# Substitutions in a minibinder against ribosomal protein uL11

The target was large ribosomal subunit protein uL11 from *Aeropyrum pernix*.

Target sequence: MVKGSQVKPSTTELLLKAVSAKAPSGDPIHQKIGDLPFEKIVEIAIEKKPDLLAKTLKAAVKTILGSARSIGVTVDGKDPKEVTRQVDEGVYDAVLAKYEEKWEEAEG

Starting binder sequence: SFEEMRLEAEFRAKIIDAIADLVRAVKRLKAEGKLEEKLEEIVRKAVRDVMALIKKYKKDPEKVREYVLAYLAALPPEVVEEFKKEYEKAAAAQ

Structure prediction before any mutation:
Amino acid sequence: MVKGSQVKPSTTELLLKAVSAKAPSGDPIHQKIGDLPFEKIVEIAIEKKPDLLAKTLKAAVKTILGSARSIGVTVDGKDPKEVTRQVDEGVYDAVLAKYEEKWEEAEG
Amino acid sequence: SFEEMRLEAEFRAKIIDAIADLVRAVKRLKAEGKLEEKLEEIVRKAVRDVMALIKKYKKDPEKVREYVLAYLAALPPEVVEEFKKEYEKAAAAQ
């Protein structure tokens, strides 16, 4: 869920920059273009807060994970779909807590 | 290098999966009222799995310890403390 990119980079552009890739994967299932640590996904979610409908950091992170999946970026060595399940299971709760203040302070 | 990055990602994935197994075991045993009874057993298994990964990927045990503990911080304190104890014992034996 990304508004136009006239002023700010899109989620896809931020993800591509983070993995140093020129373009999304043409085959995201079979050709991955890079891997990111989970904390980078959180940072992107916070940067994109004004453009996301998510009301919580956890929900925003899941939106960014969806974008990562669609362009062939893995997270912590796994498909973002599996990372999303682990977020729902609470595996990343302590990591997310480290960023809660920054999320609340972000515009949006 | 890309191969080094891939190995790091693979290691992270396996460590997080081991943590997830412990998280699920803790949740199940709490719901059954058996966490205290089985605490040492499930933690010993988790530490064994983590130590095997450390050895396989030739990692620094102290660095992995802090990484794992950061993910466990939301679990009951008795689980975290038992993990620390078992980890130190396993690291000394290795």

All structures and binding effects described here were computed rather than measured.

## Round 1: K27R

The K27R variant had a predicted target affinity similar to that of the starting design, which served as the baseline. The substitution kept a positive charge in binder helix 1, exchanging an amine for a broader guanidinium group. Neither design could be placed reliably on the target, and K27 was retained.

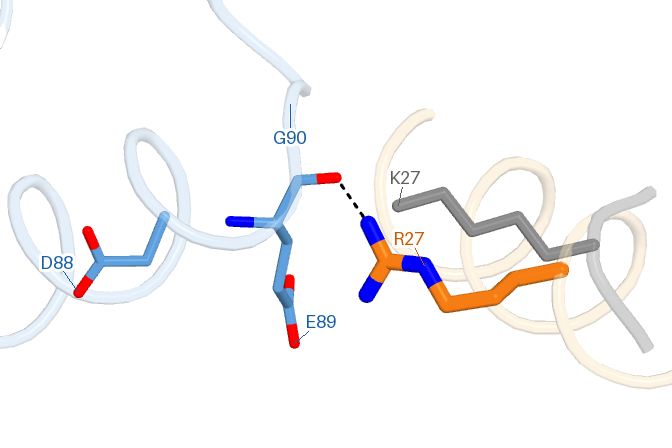
K27R with target D88, E89 and G90, showing the old side chain in gray, the new one in orange and target residues in blue. Only one of the repeated predictions is pictured each time, with dashes for its possible hydrogen bonds; the text goes by what most predictions agree on, which may be fewer bonds.

## Round 2: D17L

This round examined D17L, and the prediction was that it probably reduced binding. Leucine replaced a helix 1 carboxylate with a hydrophobic group unable to form salt bridges. With the binding geometry uncertain before and after, no particular contact could explain the result, and the baseline stood.

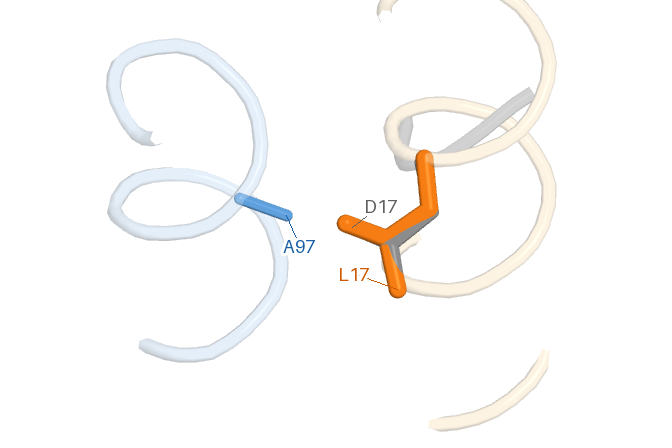
D17L with target A97, the old binder superimposed on the new pose.

## Round 3: A9T

A9T was modelled as probably impairing binding to the target. Threonine added a hydroxyl and a β-branch to helix 1, and helices generally accommodate it less readily than alanine. That cost was only a possible cause, since neither design had a dependable binding mode. A9 was kept.

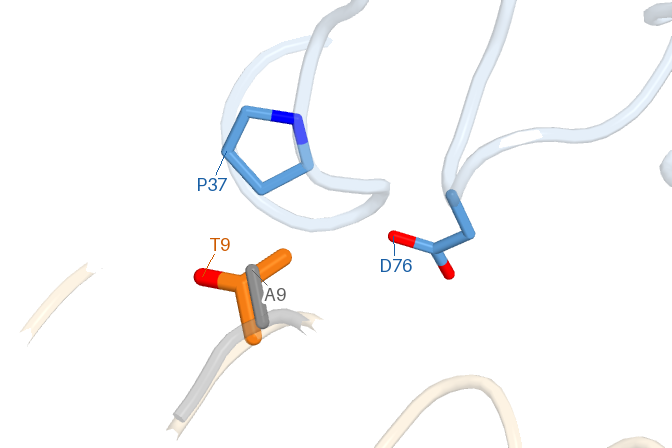
A9T with target P37 and D76, the old binder overlaid on the new pose.

## Round 4: Y71L

In the calculations, Y71L appeared likely to compromise binding. This helix 3 position lost its aromatic ring and hydroxyl but stayed hydrophobic. The smaller side chain did not settle the binder onto a defined site and was not adopted.

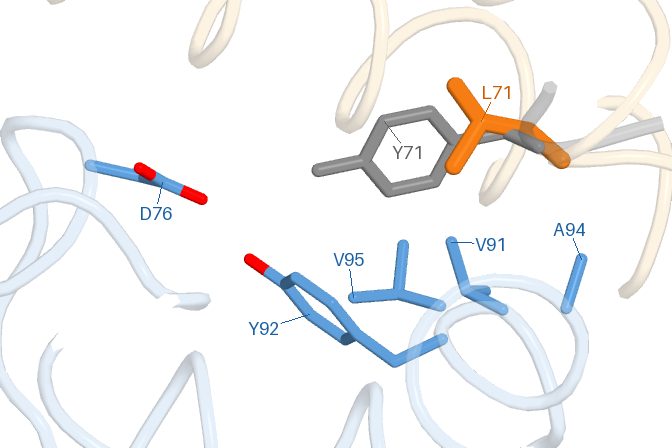
Y71L with target D76, V91, Y92, A94 and V95.

## Round 5: Y71F

With Y71F, predicted affinity for the target probably decreased. Phenylalanine preserved the ring in helix 3 and removed only the hydroxyl, and the binder's placement remained uncertain. Together with Y71L, this tentatively suggested that a purely nonpolar side chain did not suit position 71. The baseline was unchanged.

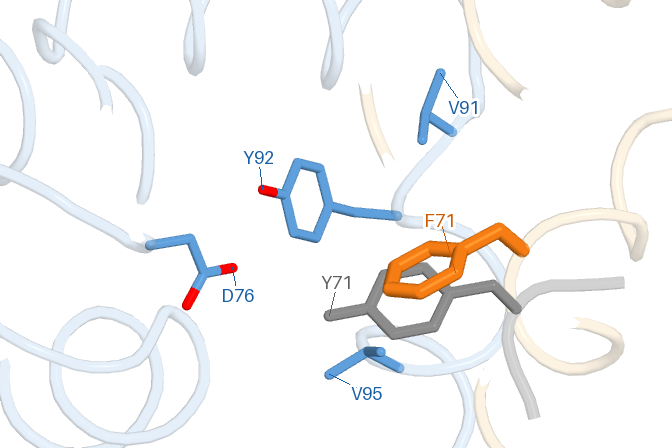
Y71F with target D76, V91, Y92 and V95.

## Round 6: A13Q

A13Q gave what was computed to be probably a looser binder than the baseline. A long polar side chain replaced a methyl group in helix 1. The added bulk may have been unwelcome, but there were no trustworthy contacts to confirm this, and alanine stayed.

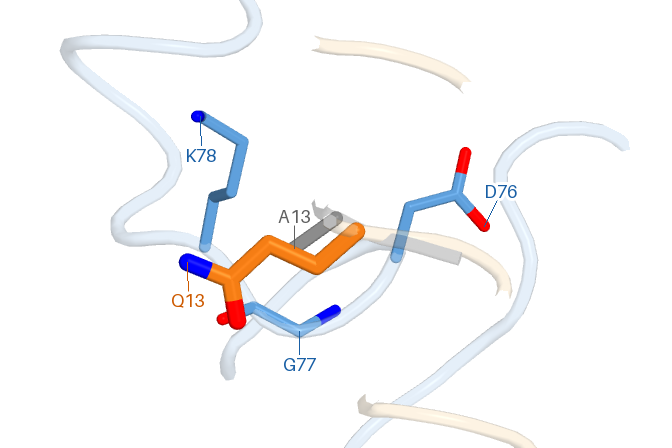
A13Q with target D76, G77 and K78.

## Round 7: A9E+D17Q

The A9E+D17Q variant probably had lower predicted affinity than the baseline. The pair effectively moved a negative charge about two turns along helix 1. No reliable complex emerged, the two effects could not be separated, and both substitutions were dropped.

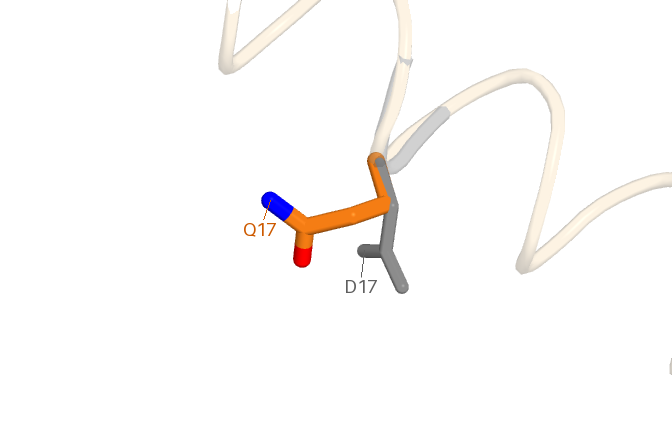
D17Q with the old binder superimposed on the new pose and no target residue near enough to draw.

## Round 8: I16F

For I16F, the prediction was a probable reduction in binding. A large, flat ring replaced a branched aliphatic side chain in helix 1. The extra hydrophobic surface did not yield a well-defined interface, so the result had no structural explanation. I16 was retained.

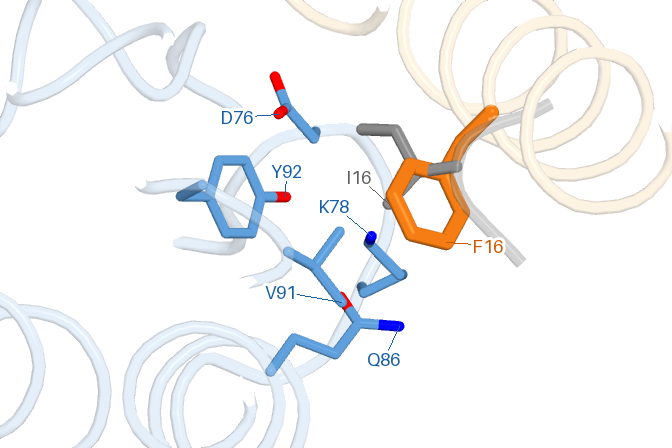
I16F with target D76, K78, Q86, V91 and Y92.

## Round 9: A13S+Y71R

A13S+Y71R probably impaired modelled binding. The pair added a hydroxyl to helix 1 and a positive charge to helix 3, and the binder still lacked a credible position on the target. Neither substitution could be blamed individually, and the starting design remained the baseline.

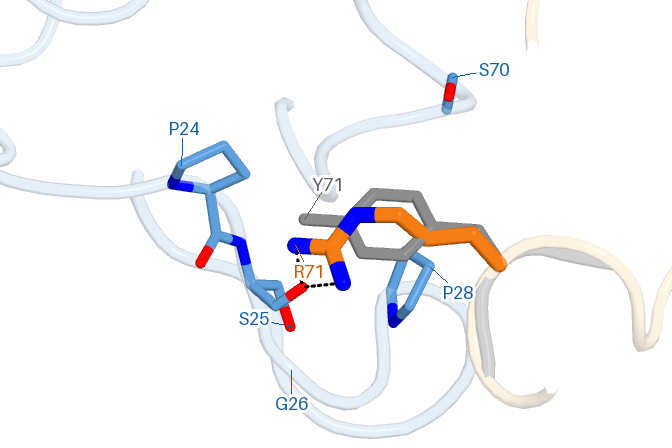
Y71R with target P24, S25, G26, P28 and S70, the old binder overlaid on the new pose.

## Round 10: A73I

According to the calculations, A73I appeared to boost binding. The binder now took up a well-defined position, with I73, in the loop following helix 3, resting against target A94. The larger hydrophobic side chain plausibly gave the loop a foothold on that target helix. In this complex, binder Y71 lay against target Y92 and V95, while binder R12 formed salt bridges with target D35 and D76. A73I was carried forward into the baseline.

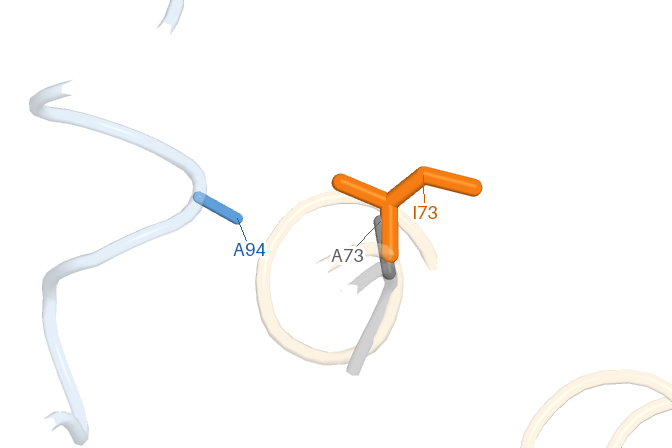
A73I with target A94.

## Round 11: I16H

With I16H, affinity was expected to stay about the same. In helix 1, I16 had made packing contacts with target D76 and Y92. Histidine stayed against D76 and formed hydrogen bonds to both residues, while binder A13 lost its contact with target K78. The polar gains may have been offset by lost packing and the cost of desolvating histidine. The baseline kept I16.

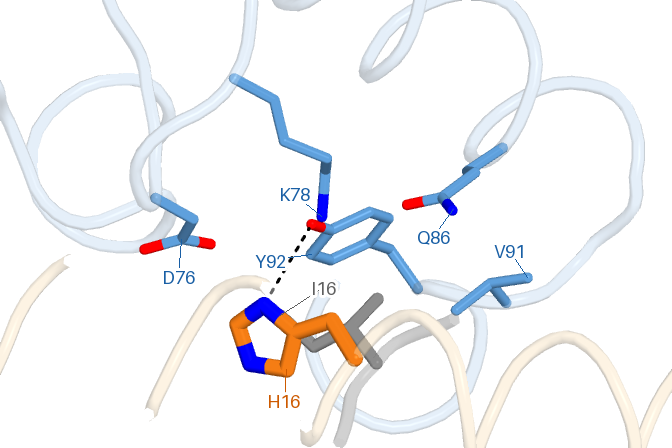
I16H with target D76, K78, Q86, V91 and Y92.

## Round 12: Y71R+I73G

Y71R+I73G produced a binder predicted to be far looser than the baseline. Binder Y71 had contacted target Y92 and V95, and binder I73 had contacted target A94. With a charged side chain in helix 3 and a flexible glycine in the loop, the binder could no longer be positioned with confidence. Removing both hydrophobic supports from one target helix was a plausible cause, although this round alone could not apportion the loss. The pair was rejected.

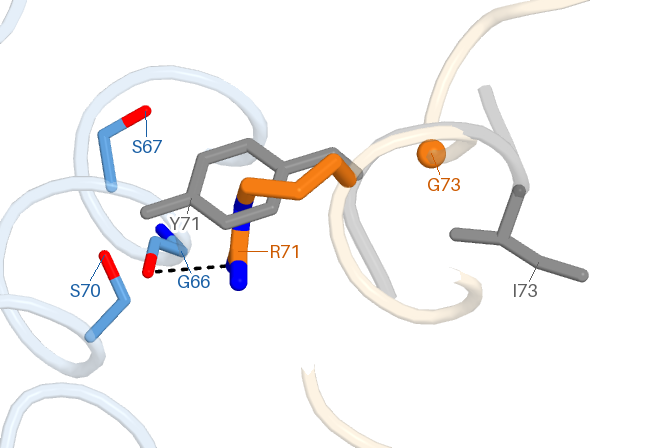
Y71R+I73G with target G66, S67 and S70, the old binder superimposed on the new pose.

## Round 13: A20V

The A20V variant was similar to the baseline in computed affinity. In helix 1, A20 had touched target V91, and the larger valine reached target Q86 as well. However, binder D17 lost its hydrogen bond to Q86, and packing against target K78 passed from binder A13 to I16. These exchanges appeared to cancel, and A20 was kept.

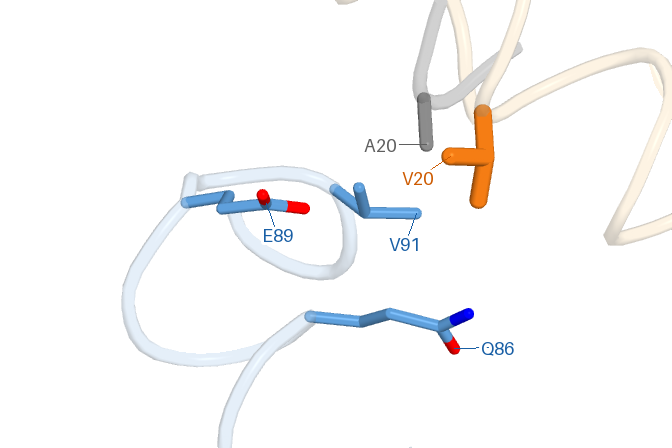
A20V with target Q86, E89 and V91.

## Round 14: R12H+I16M

This round tested R12H+I16M, which was predicted to reduce binding. In helix 1, R12 had paired with target D35 and D76, and I16 had sat against target D76 and Y92. The variant had no dependable binding geometry. Histidine, shorter than arginine and mostly neutral, would be poorly suited to bridging two carboxylates, but the flexible methionine could also have contributed. Neither substitution was carried forward.

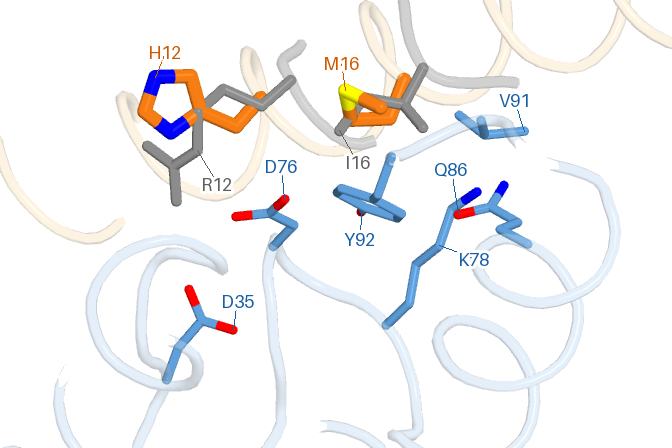
R12H+I16M with target D35, D76, K78, Q86, V91 and Y92.

## Round 15: Y71R

Y71R greatly improved predicted binding to the target. Tyrosine had lain against target Y92 and V95. Arginine preserved the V95 contact from helix 3 and added a salt bridge with target E39. Its aliphatic stem and charged tip appeared to suit a hydrophobic patch bordered by an acidic residue, a combination that leucine and phenylalanine could not offer.

This variant differed from that of round 12 only in having I73 rather than G73, which tied the earlier loss to glycine in that background. The design containing Y71R+A73I became the baseline.

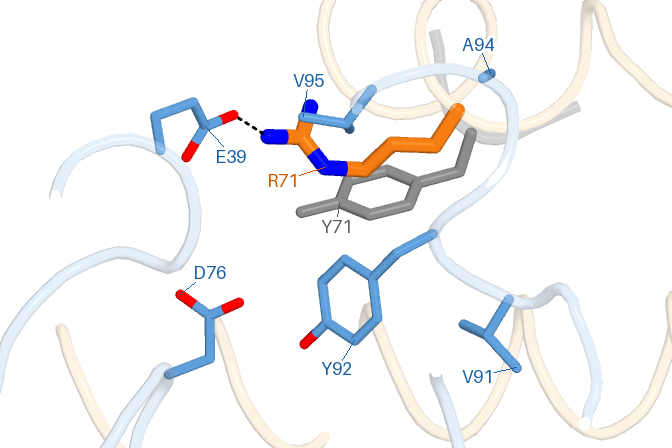
Y71R with target E39, D76, V91, Y92, A94 and V95.

## Round 16: A20V

Modelled on the new baseline, A20V appeared to compromise binding. Valine again added target Q86 to the existing V91 contact, binder I16 again gained target K78, and binder D17 again lost its hydrogen bond to Q86. This time I16 also lost contact with target Y92, and binder A74 with target D93. Extra bulk in helix 1, neutral in round 13, was perhaps harder to accommodate once R71 was engaged. Alanine was retained.

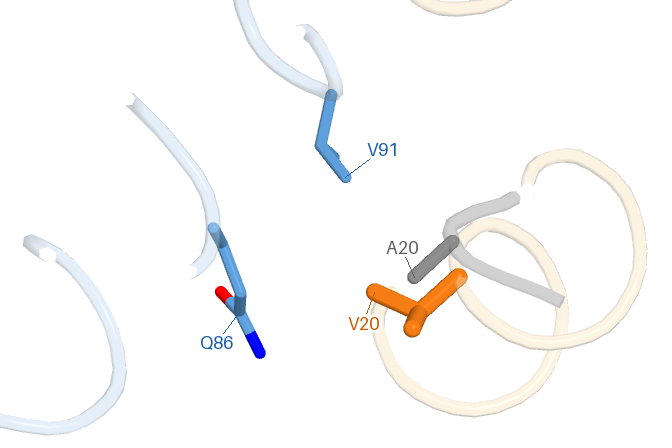
A20V with target Q86 and V91.

## Round 17: A70D+I73G

With A70D+I73G, affinity for the target was predicted to increase. In the baseline, binder A70 and I73 had only grazed target A94. In helix 3, D70 now lay against target V95 and formed a salt bridge with target K98, although it also approached the like charge of target E39. In the loop, G73 made a main-chain hydrogen bond with the backbone of target V91.

The binder shifted on the target. Binder E66 gained a salt bridge with target K98, and binder R12 and I16 gained contacts with target P37 and K78, respectively. In exchange, R12 lost its salt bridge to target D76, I16 its contact with target Y92, and binder D17 its hydrogen bond to target Q86.

Only A70D separated this design from the round 12 variant, so aspartate accounted for the recovery in the presence of glycine. Anchoring at target K98 may have replaced the support from isoleucine while glycine let the backbone approach, but D70 was never tested with I73. Both substitutions entered the baseline.

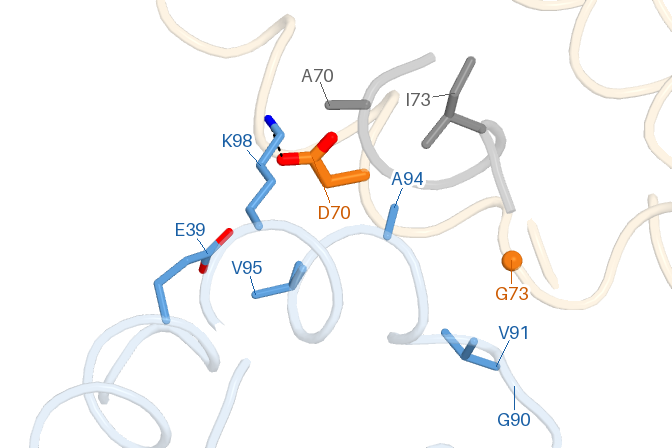
A70D+I73G with target E39, G90, V91, A94, V95 and K98.

## Round 18: A13S

A13S yielded a far looser predicted binder than the baseline. In helix 1, serine preserved alanine's main-chain hydrogen bond with target D76 and its packing against target G77 and K78, and added a hydrogen bond to K78. Binder R12 regained its salt bridge with D76, and binder I16 reached target Q86 and V91. Meanwhile, binder A9 and R12 lost their packing against target D35 and P37, respectively, and binder E66 lost its salt bridge with target K98.

These mixed changes did not readily explain so large a decline. Possibly a hydroxyl was costly to bury where the two backbones met. A13 was retained.

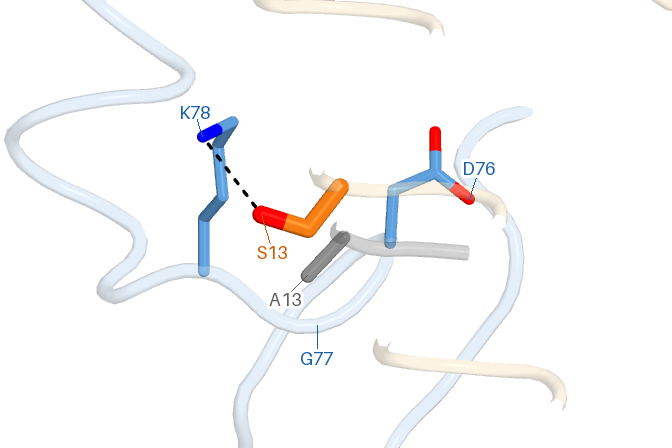
A13S with target D76, G77 and K78.

## Final design and target preferences

The best design came from round 17. It carried A70D+Y71R+A73G relative to the start, was predicted to bind far better, and had a confidently modelled interface.

Final binder sequence: SFEEMRLEAEFRAKIIDAIADLVRAVKRLKAEGKLEEKLEEIVRKAVRDVMALIKKYKKDPEKVREYVLDRLGALPPEVVEEFKKEYEKAAAAQ

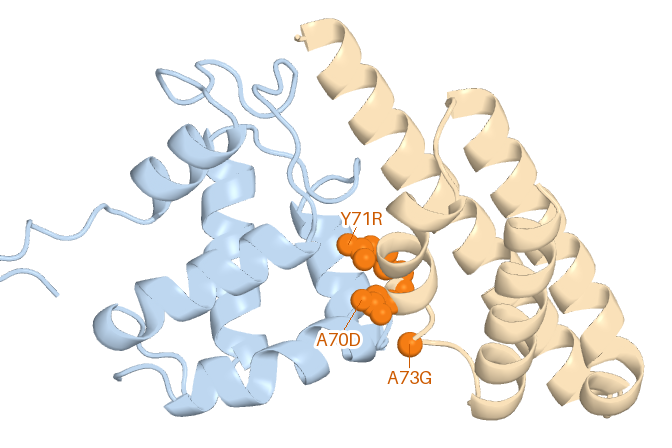
The whole final complex, with the target in pale blue, the binder in pale orange and side chains differing from the start as orange spheres.

The predictions favored a binder that paired charges around the target's hydrophobic V91, Y92 and V95. In helix 3, the clearest preference was for a long, positive side chain at position 71, where arginine ultimately bridged target E39 and D76 and lay against Y92. Acidic residues at binder positions 66 and 70 engaged target K98, and binder Y67 rested on target D76. In the following loop, G73 and A74 fitted closely against target V91. Glycine was favored only alongside D70, and isoleucine was preferred when position 70 was alanine.

In helix 1, the favored design paired a positive R12 with target D35 and a negative D17 with target K78. Small alanines at positions 9 and 13 sat against the target's loops, and I16 contacted K78, although histidine was tolerated there on an earlier baseline.

The predictions argued most strongly against serine at binder position 13 and against G73 without D70. They also disfavored R12H+I16M and, once R71 was present, valine at position 20. More tentative evidence, from designs without a reliable binding mode, weighed against Y71L, Y71F, D17L and bulkier side chains at positions 9, 13 and 16.